# Designing an antibody against ribonuclease VapC

The target is ribonuclease VapC: MSVLVDTSVWVDHFRRPLPALIQLLRSDNVLTHPLVMLELACGTPPEPRARTLGDLALLRQTRLAMPGEVADWIERERLYGRGCGAVDCSLLASVLLTASTRLWTRDRRLAELAEQFGVHYVPPDLP

The starting antibody Fv, numbered sequentially along each chain: VH: QVQLQESGAGLVKPSETLSLTCGVAGGSISGNWSSWIRQPPGKGLEWIGEIYHDGSTNYNPSLKSRVTISVDTSKSQFSLKLSSVTAADTAVYYCARSDSSLYGILGFAYWGQGTLVTVSS VL: DIQMTQSPSILSASVGDRVTITCRASQSILSALAWYQQKPGKAPTLVIYDATTLQSGVPSRFSGTESGTEFTLTISSLQPDDFATYYCQQLYDPPLTFGQGTKLEIK

Predicted starting complex, target first:
């Protein structure tokens, strides 16, 4: 089982290491996504920036739902007007395309959608 | 290359406020925690607290009631105020910066040279 | 708060000796452990981070190990430049506490 970790979780992790994320990283169960990478690049990841972004880029990626596929999926599932944006929908759609994969997010609305589709990742309690 | 330097008064009277500033050169203050650490003469290292560029802080509980750390990202500076000082607060004060990785905080790779602050009547 | 218990407080050794310094955490800190070397009148310098990873520029005679909550710093063949005080520090959860230090002296 693999986990796509969204931007909100990475931001929390960089401020204070999350034990559950460290465990996933050590077991090679963390996936990335180009839109997560882009959002992190727009922020202030830990210095040196090039090392941090480079390390993130070495993580395996989900399958990528293309914009047209995401748009069709939004219409089919009636996801419009529910407070989630294009990035959120693209991440969720990409997780749904990727076998044995769940989505970890701090965003309440995206977590609710991920739960609706049975792909929400809830980290275990760790010491 | 990141360089840190402490500045401030080296002598403080009892009950007054110790005030230090750390200047950060050769890099950004953003994206990493900036810390204050002290060492009384002949004694070990004591972590005082840390600040993030958004102003968030963590303080050592033993000092929390007396400590304020602040940051000025436009000047690439962060500061320490320690109120109600006594002779027990005489120490070398260091500013330091941690590195981070995907696996967490890597340790303090960057330290200032340290400044002795003496609390004396 | 996470307590870091460092031993011994003082270690006497000769050039060429293999020395080991131990640090024990009061709870799991995963690998969030650093080792520092400090010479008199100087700031500490980072030797090991992530429990076992050697900082750039540190000689290969230094190494770190991790077993549960017990961490070690080993110098495989002590050199004159290695006589200093060593500190461990946990970086898992604030306060980011240090061990009390080990003074490594010439025998």
């Amino acid at each position: 089982m693999s986990v796509l970790v969204d931007t909100s979780v990475w931001v929390d992790h960089f401020r204070r290491p999350l034990p559950a994320l460290i465990q996933l990283l050590r077991s090679d169960n963390v996936l990335t996504h180009p839109l997560v990478m882009l959002e992190l690049a727009c922020g202030t990841p830990p210095e040196p920036r090039a090392r941090t972004l480079g390390d993130l880029a070495l993580l395996r990626q989900t399958r990528l739902a293309m914009p047209g596929e995401v748009a069709d999926w939004i219409e089919r599932e009636r996801l419009y007007g529910r407070g989630c944006g294009a990035v959120d929908c693209s991440l969720l759609a990409s997780v749904l395309l990727t076998a044995s994969t769940r989505l970890w997010t701090r965003d309440r609305r995206l977590a609710e959608l991920a739960e609706q589709f049975g792909v929400h990742y809830v980290p275990p309690d760790l010491p | 290359q990141v360089q840190l330097q402490e500045s401030g008064a080296g002598l403080v009277k009892p009950s007054e406020t110790l005030s230090l500033t750390c200047g950060v050169a050769g890099g950004s203050i953003s994206g990493n925690w900036s810390s204050w650490i002290r060492q009384p003469p002949g004694k070990g290292l004591e972590w005082i607290g840390e600040i993030y560029h958004d102003g968030s802080t963590n303080y050592n509980p033993s000092l929390k009631s007396r400590v304020t750390i602040s940051v000025d990202t436009s000047k690439s500076q962060f500061s320490l105020k320690l109120s109600s000082v006594t002779a027990a607060d005489t120490a070398v004060y260091y500013c330091a910066r941690s590195d981070s990785s995907l696996y967490g905080i890597l340790g303090f790779a960057y330290w200032g040279q340290g400044t002795l602050v003496t609390v004396s009547s | 708060d996470i307590q870091m218990t460092q031993s011994p407080s003082i270690l006497s050794a000769s050039v060429g000796d293999r020395v080991t310094i131990t640090c024990r955490a009061s709870q799991s800190i995963l690998s969030a452990l650093a080792w520092y070397q400090q010479k008199p009148g100087k700031a500490p310098t980072l030797v090991i981070y992530d429990a076992t990873t050697l900082q750039s520029g540190v000689p290969s005679r230094f190494s770190g190990t991790e077993s549960g909550t017990e961490f070690t710093l080993t110098i495989s063949s002590l050199q004159p430049d290695d006589f200093a005080t060593y500190y461990c520090q946990q970086l898992y959860d604030p306060p980011l506490t240090f061990g009390q230090g080990t003074k490594l002296e010439i025998k």

Every structure and binding effect described here is computed rather than measured.

## The heavy-chain loops around target Arg15 and Pro46

Problem: Would I regret ordering heavy-chain Trp33 to Lys, Asn58 to Lys and Ser100 to Pro?

Solution: Probably; predicted binding gets worse. Trp33 lies against target Arg15 and hydrogen-bonds to its backbone, whereas Lys33 only grazes it. Pro100 keeps serine's contact with target Pro46 but loses the backbone hydrogen bond to target Arg51. Both lysines sit near target arginines, so charge repulsion may contribute.

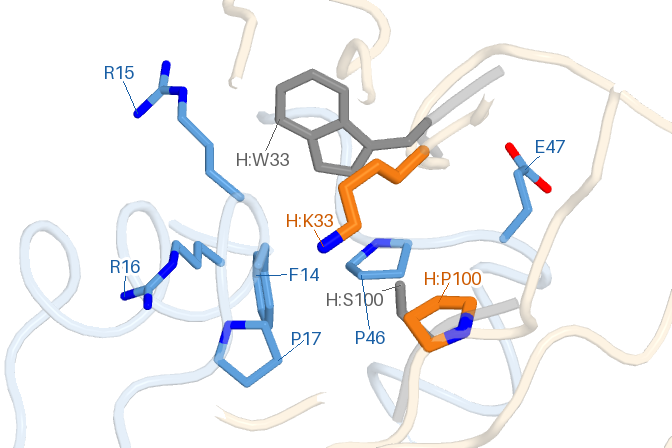
Heavy-chain Ser100 to Pro and Trp33 to Lys near target Arg15 and Pro46, with old side chains gray, new ones orange and target residues blue. Only one of the repeated predictions is pictured each time, with dashes for its possible hydrogen bonds; the text goes by what most predictions agree on, which may be fewer bonds.

Problem: Does the mutant with heavy-chain Ser100 to Gly and light-chain Leu30 to Ile lose affinity?

Solution: No, predicted affinity is about the same, and the starting design remains the incumbent. Gly100 trades packing against target Pro46 for a backbone hydrogen bond with target Glu47, perhaps an even exchange. Ile30 covers target Pro19, as leucine does.

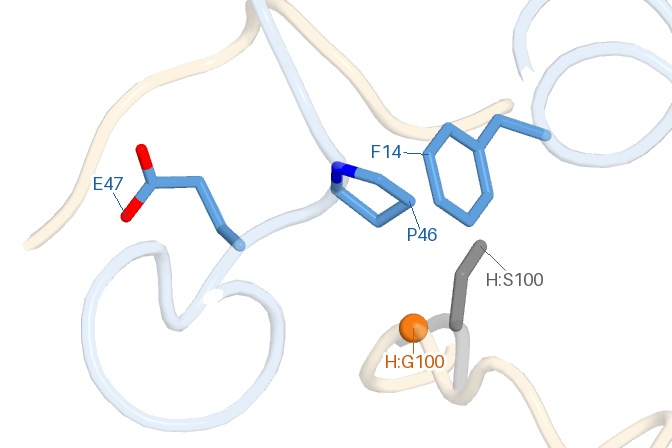
Heavy-chain Ser100 to Gly beside target Pro46 and Glu47.

Problem: Any binding penalty from heavy-chain Trp33 to Gln and Tyr52 to His, plus light-chain Ser31 to Asn?

Solution: Yes, a large predicted penalty. In the incumbent, both aromatic rings rest against target Arg15, and Ser31 hydrogen-bonds to target Arg26. The mutant cannot be placed reliably, so lost aromatic packing is only a plausible explanation.

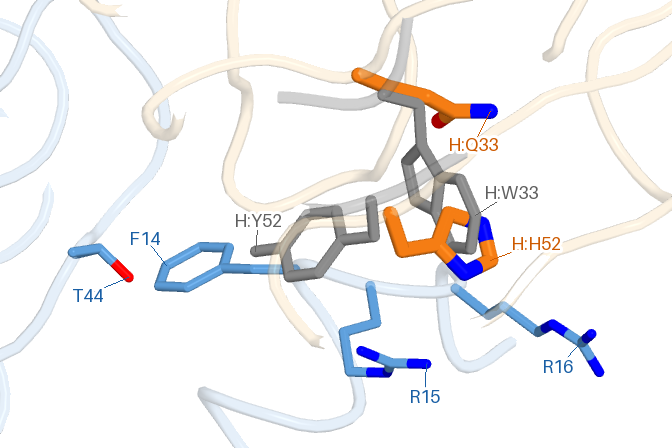
Heavy-chain Tyr52 to His and Trp33 to Gln, overlaid on the incumbent's pose near target Arg15.

Problem: Do heavy-chain Ser100 to Asp and Ile105 to Asp, with light-chain Ser28 to Glu, leave binding better or worse?

Solution: Worse, by prediction. The original residues touch target Pro46, Pro17 and Pro127, respectively. None of the replacements holds a steady contact, and the antibody shifts. Proline rings probably offer carboxylates too little in return for shedding water.

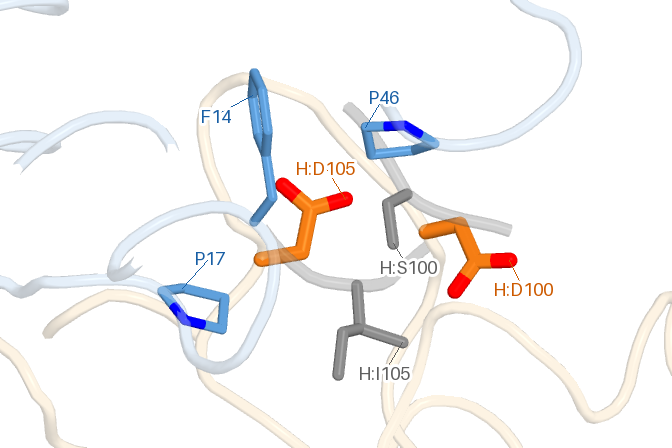
Heavy-chain Ser100 to Asp and Ile105 to Asp near target Pro17 and Pro46.

Problem: Is the mutant with heavy-chain Tyr52 to Trp, Ser100 to Ile and Leu106 to Glu a binding upgrade or a downgrade?

Solution: A predicted upgrade, and it becomes the incumbent. Leu106 hardly reaches target Arg51, but Glu106 forms a salt bridge with it. Trp52 and Ile100 maintain the packing against target Arg15 and Pro46 with larger side chains. Elsewhere, target Glu47 gains a salt bridge to heavy-chain Arg97 and a hydrogen bond to the heavy-chain Ser28 backbone. Charge pairing likely helps, though no single mutation can claim the credit.

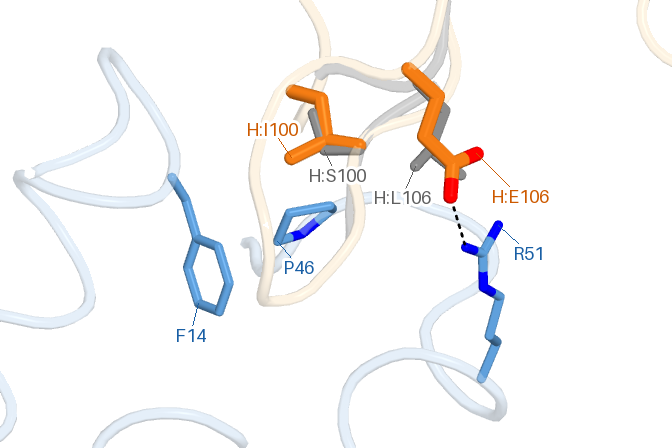
Heavy-chain Ser100 to Ile and Leu106 to Glu with target Phe14, Pro46 and Arg51.

## The aromatic contacts at target Leu25 and Arg15

Problem: Is heavy-chain Ile100 to Pro with Tyr103 to Gly an upgrade over the incumbent?

Solution: No, it is a steep downgrade in modelled binding. Pro100 still meets target Pro46, but glycine cannot replace the tyrosine ring lying across target Leu25 and Arg26. Uncovering that helix surface is the likelier cost.

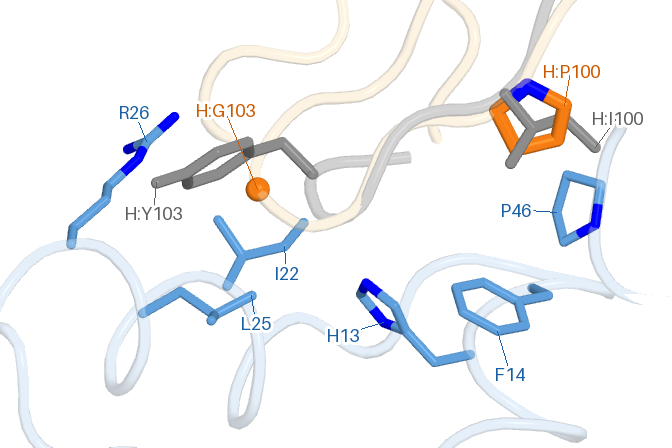
Heavy-chain Ile100 to Pro and Tyr103 to Gly with target Leu25, Arg26 and Pro46.

Problem: Would I regret ordering heavy-chain Ser34 to Trp, Ile100 to Asn and Tyr103 to Phe?

Solution: Probably; computed binding weakens. Asn100 and Phe103 keep their predecessors' packing partners, and position 34 has no steady target contact either way. However, target Glu47 loses its links to heavy-chain Ser28 and Arg97. Polar asparagine may also suit target Pro46 less well than isoleucine does.

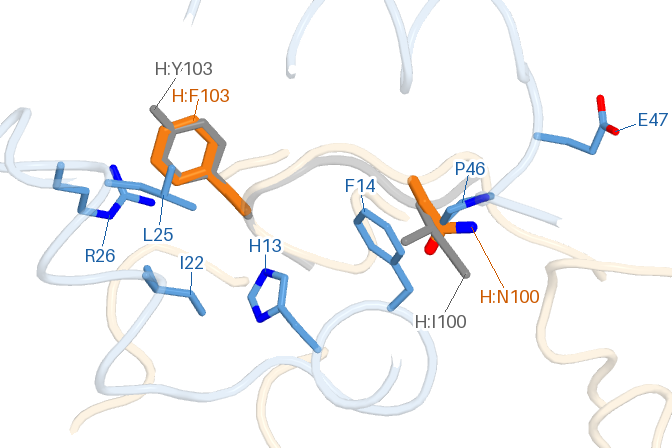
Heavy-chain Tyr103 to Phe and Ile100 to Asn with target Leu25, Arg26, Pro46 and Glu47.

Problem: Does the mutant with heavy-chain Trp33 to Ile and Trp52 to Asp lose affinity?

Solution: Yes, predicted affinity falls sharply. Both tryptophans press against target Arg15, whereas Ile33 loses contact and Asp52 only brushes it. The pose shifts, and heavy-chain Asp54 and Ser56 also lose their bonds to that arginine. An extra negative charge apparently cannot replace the rings.

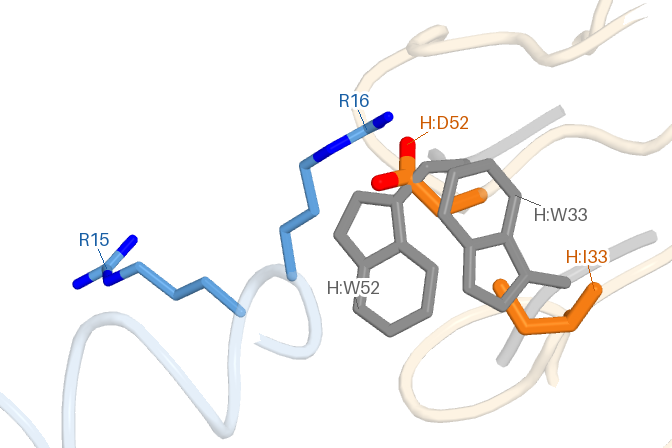
Heavy-chain Trp52 to Asp and Trp33 to Ile near target Arg15 and Arg16, with the incumbent overlaid on the new pose.

## The loops around target Pro17 and Phe14

Problem: Any binding penalty from heavy-chain Ala109 to Leu and light-chain Ala32 to Leu?

Solution: None; the prediction is a bonus, and both mutations carry forward. Neither alanine has a steady target contact. Leu32 now reaches target Pro17, while Leu109 stays off the interface. Hydrophobic packing against the proline is the visible explanation, although an indirect contribution from Leu109 remains possible.

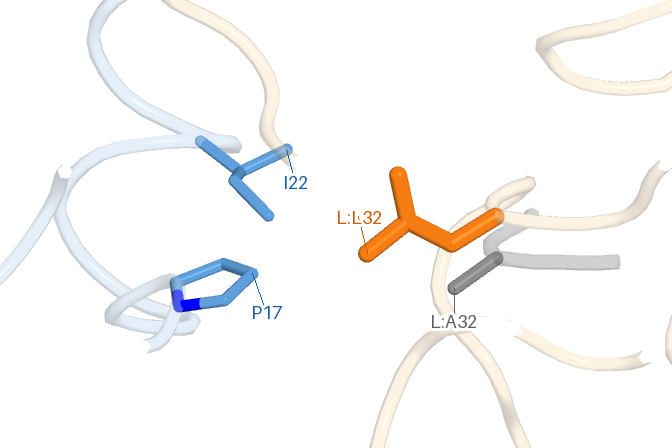
Light-chain Ala32 to Leu beside target Pro17 and Ile22.

Problem: Do heavy-chain Asp54 to Trp, Gly104 to Trp and Ile105 to Glu leave binding better or worse than the incumbent's?

Solution: Far worse in the prediction, with no trustworthy pose to inspect. Replacing Asp54 removes the charge that pairs with target Arg15. Gly104 and Ile105 sit lightly against target Pro17 and Arg16, where added bulk or charge may fit poorly.

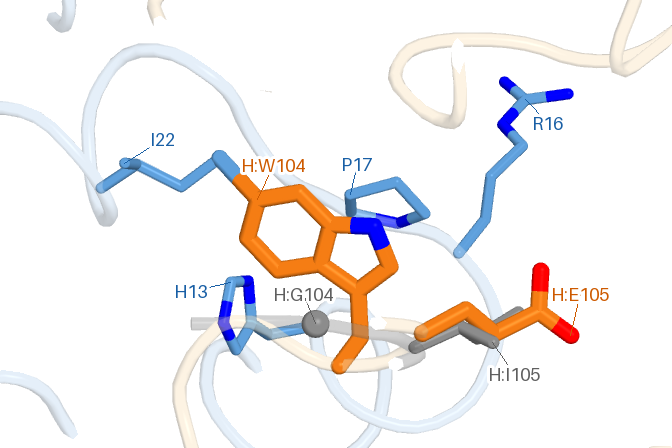
Heavy-chain Gly104 to Trp and Ile105 to Glu with target His13, Arg16 and Pro17.

Problem: Are heavy-chain Ser34 to Trp and Ser101 to Gly, with light-chain Leu91 to Asn, an upgrade or a downgrade?

Solution: An upgrade in expected binding, making this mutant the incumbent. The mutated residues' own contacts explain little: Trp34 stays off the target, Gly101 still skims target Phe14 and Arg51, and Asn91 brushes target Pro17 as well as Arg16.

The loops may instead settle differently. Heavy-chain Ile100 gains packing against target Phe14, heavy-chain Ile105 meets target Pro17, and heavy-chain Asn32 bonds to the target Glu47 backbone. Light-chain Tyr92, meanwhile, loses its hydrogen bond to target Pro127.

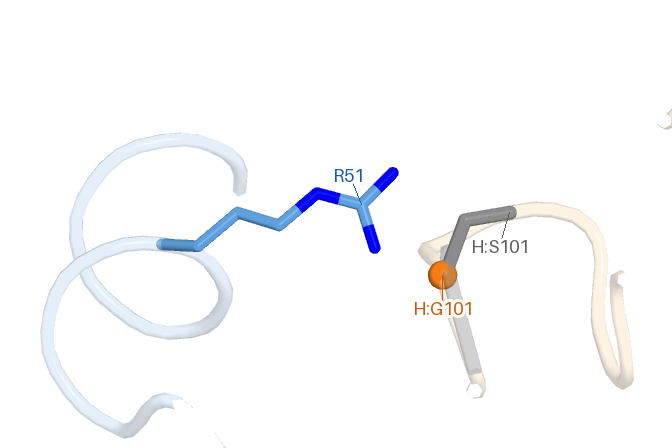
Heavy-chain Ser101 to Gly beside target Arg51.

## The surroundings of target Arg15 and Arg26

Problem: Is the mutant with heavy-chain Ser30 to Arg, Trp52 to Tyr and Tyr103 to Leu an upgrade over the incumbent?

Solution: No, it is a large predicted downgrade. Arg30 keeps the contact with target Thr44, but Tyr52 scarcely reaches target Arg15. Leu103 holds target Leu25 while exchanging Arg26 for Ile22, and light-chain Leu30 loses its backbone bond to target Arg26. Loosening the hold on both arginines may explain the drop.

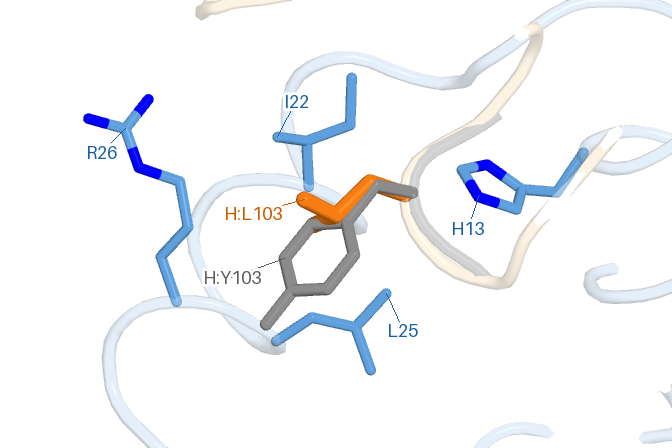
Heavy-chain Tyr103 to Leu with target Ile22, Leu25 and Arg26.

Problem: Would I regret ordering heavy-chain Trp52 to Tyr with light-chain Asn91 to Leu?

Solution: Probably; these two reversions weaken predicted binding. Tyr52 still lies against target Arg15, but heavy-chain Trp33 no longer packs there. Leu91 gives up asparagine's faint contacts with target Arg16 and Pro17. The larger ring at position 52 may help organize the site, though neither reversion is tested alone.

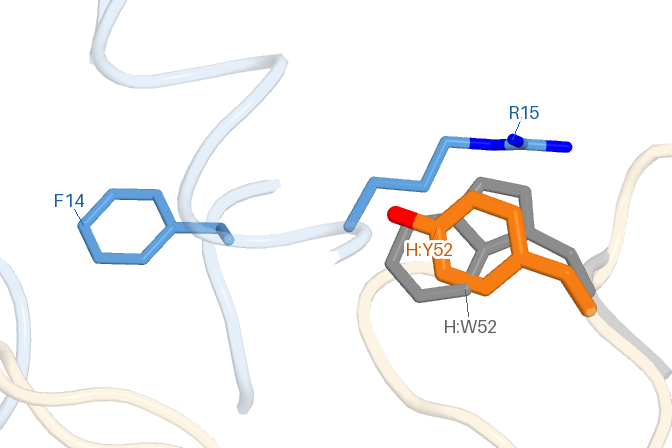
Heavy-chain Trp52 to Tyr beside target Phe14 and Arg15.

Problem: Does the mutant with heavy-chain Gly104 to Asp, plus light-chain Leu30 to Gln and Tyr49 to Phe, lose affinity?

Solution: Yes, the computed loss is large. Gln30 keeps target Pro19 but drops leucine's packing against target Ile22 and its backbone bond to target Arg26. Asp104 only grazes target Pro17, and Phe49 loses a faint contact with target Arg51. Light-chain Asp50 gains a salt bridge to target Arg26, but heavy-chain Tyr103 stops packing there. Polar side chains seem poorly suited to this largely nonpolar patch.

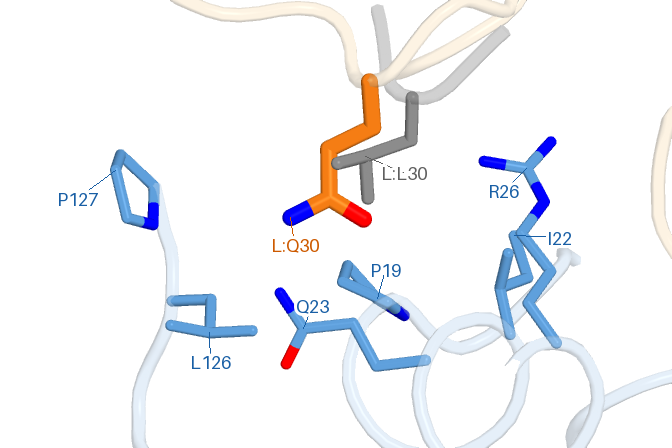
Light-chain Leu30 to Gln with target Pro19, Ile22 and Arg26.

## The whole interface

The best design is predicted to bind far better than the start. It carries heavy-chain Ser34 to Trp, Tyr52 to Trp, Ser100 to Ile, Ser101 to Gly, Leu106 to Glu and Ala109 to Leu, plus light-chain Ala32 to Leu and Leu91 to Asn.

Its sequence: VH: QVQLQESGAGLVKPSETLSLTCGVAGGSISGNWWSWIRQPPGKGLEWIGEIWHDGSTNYNPSLKSRVTISVDTSKSQFSLKLSSVTAADTAVYYCARSDIGLYGIEGFLYWGQGTLVTVSS VL: DIQMTQSPSILSASVGDRVTITCRASQSILSLLAWYQQKPGKAPTLVIYDATTLQSGVPSRFSGTESGTEFTLTISSLQPDDFATYYCQQNYDPPLTFGQGTKLEIK

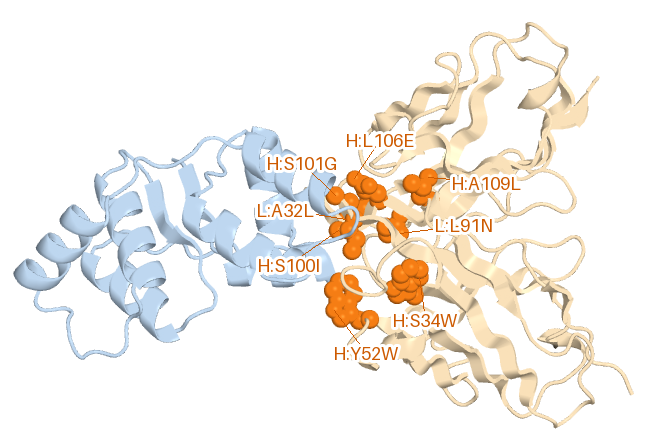
The final complex, with the target pale blue, the antibody pale orange and side chains that differ from the start as orange spheres.

Because the mutations come in groups, the preference at each position is an inference. Around target Arg15, the predictions favor broad aromatic rings at heavy-chain 33 and 52, backed by heavy-chain Asp54 and Ser56. They also favor an acid at heavy-chain 106 for target Arg51, and tyrosine at heavy-chain 103 across target Leu25 and Arg26.

On the nonpolar patches, they favor aliphatic side chains. Heavy-chain Ile100 and Leu102 together cover target Phe14, Pro46 and Leu56. Heavy-chain Ile105 and light-chain Leu32 meet target Pro17, while light-chain Leu30 spans target Pro19 and Ile22.

The predictions argue against shrinking the aromatic contacts, adding positive charge near target Arg15 and Arg16, replacing heavy-chain Gly104 with something bulky or charged, and pointing acids at the target's prolines.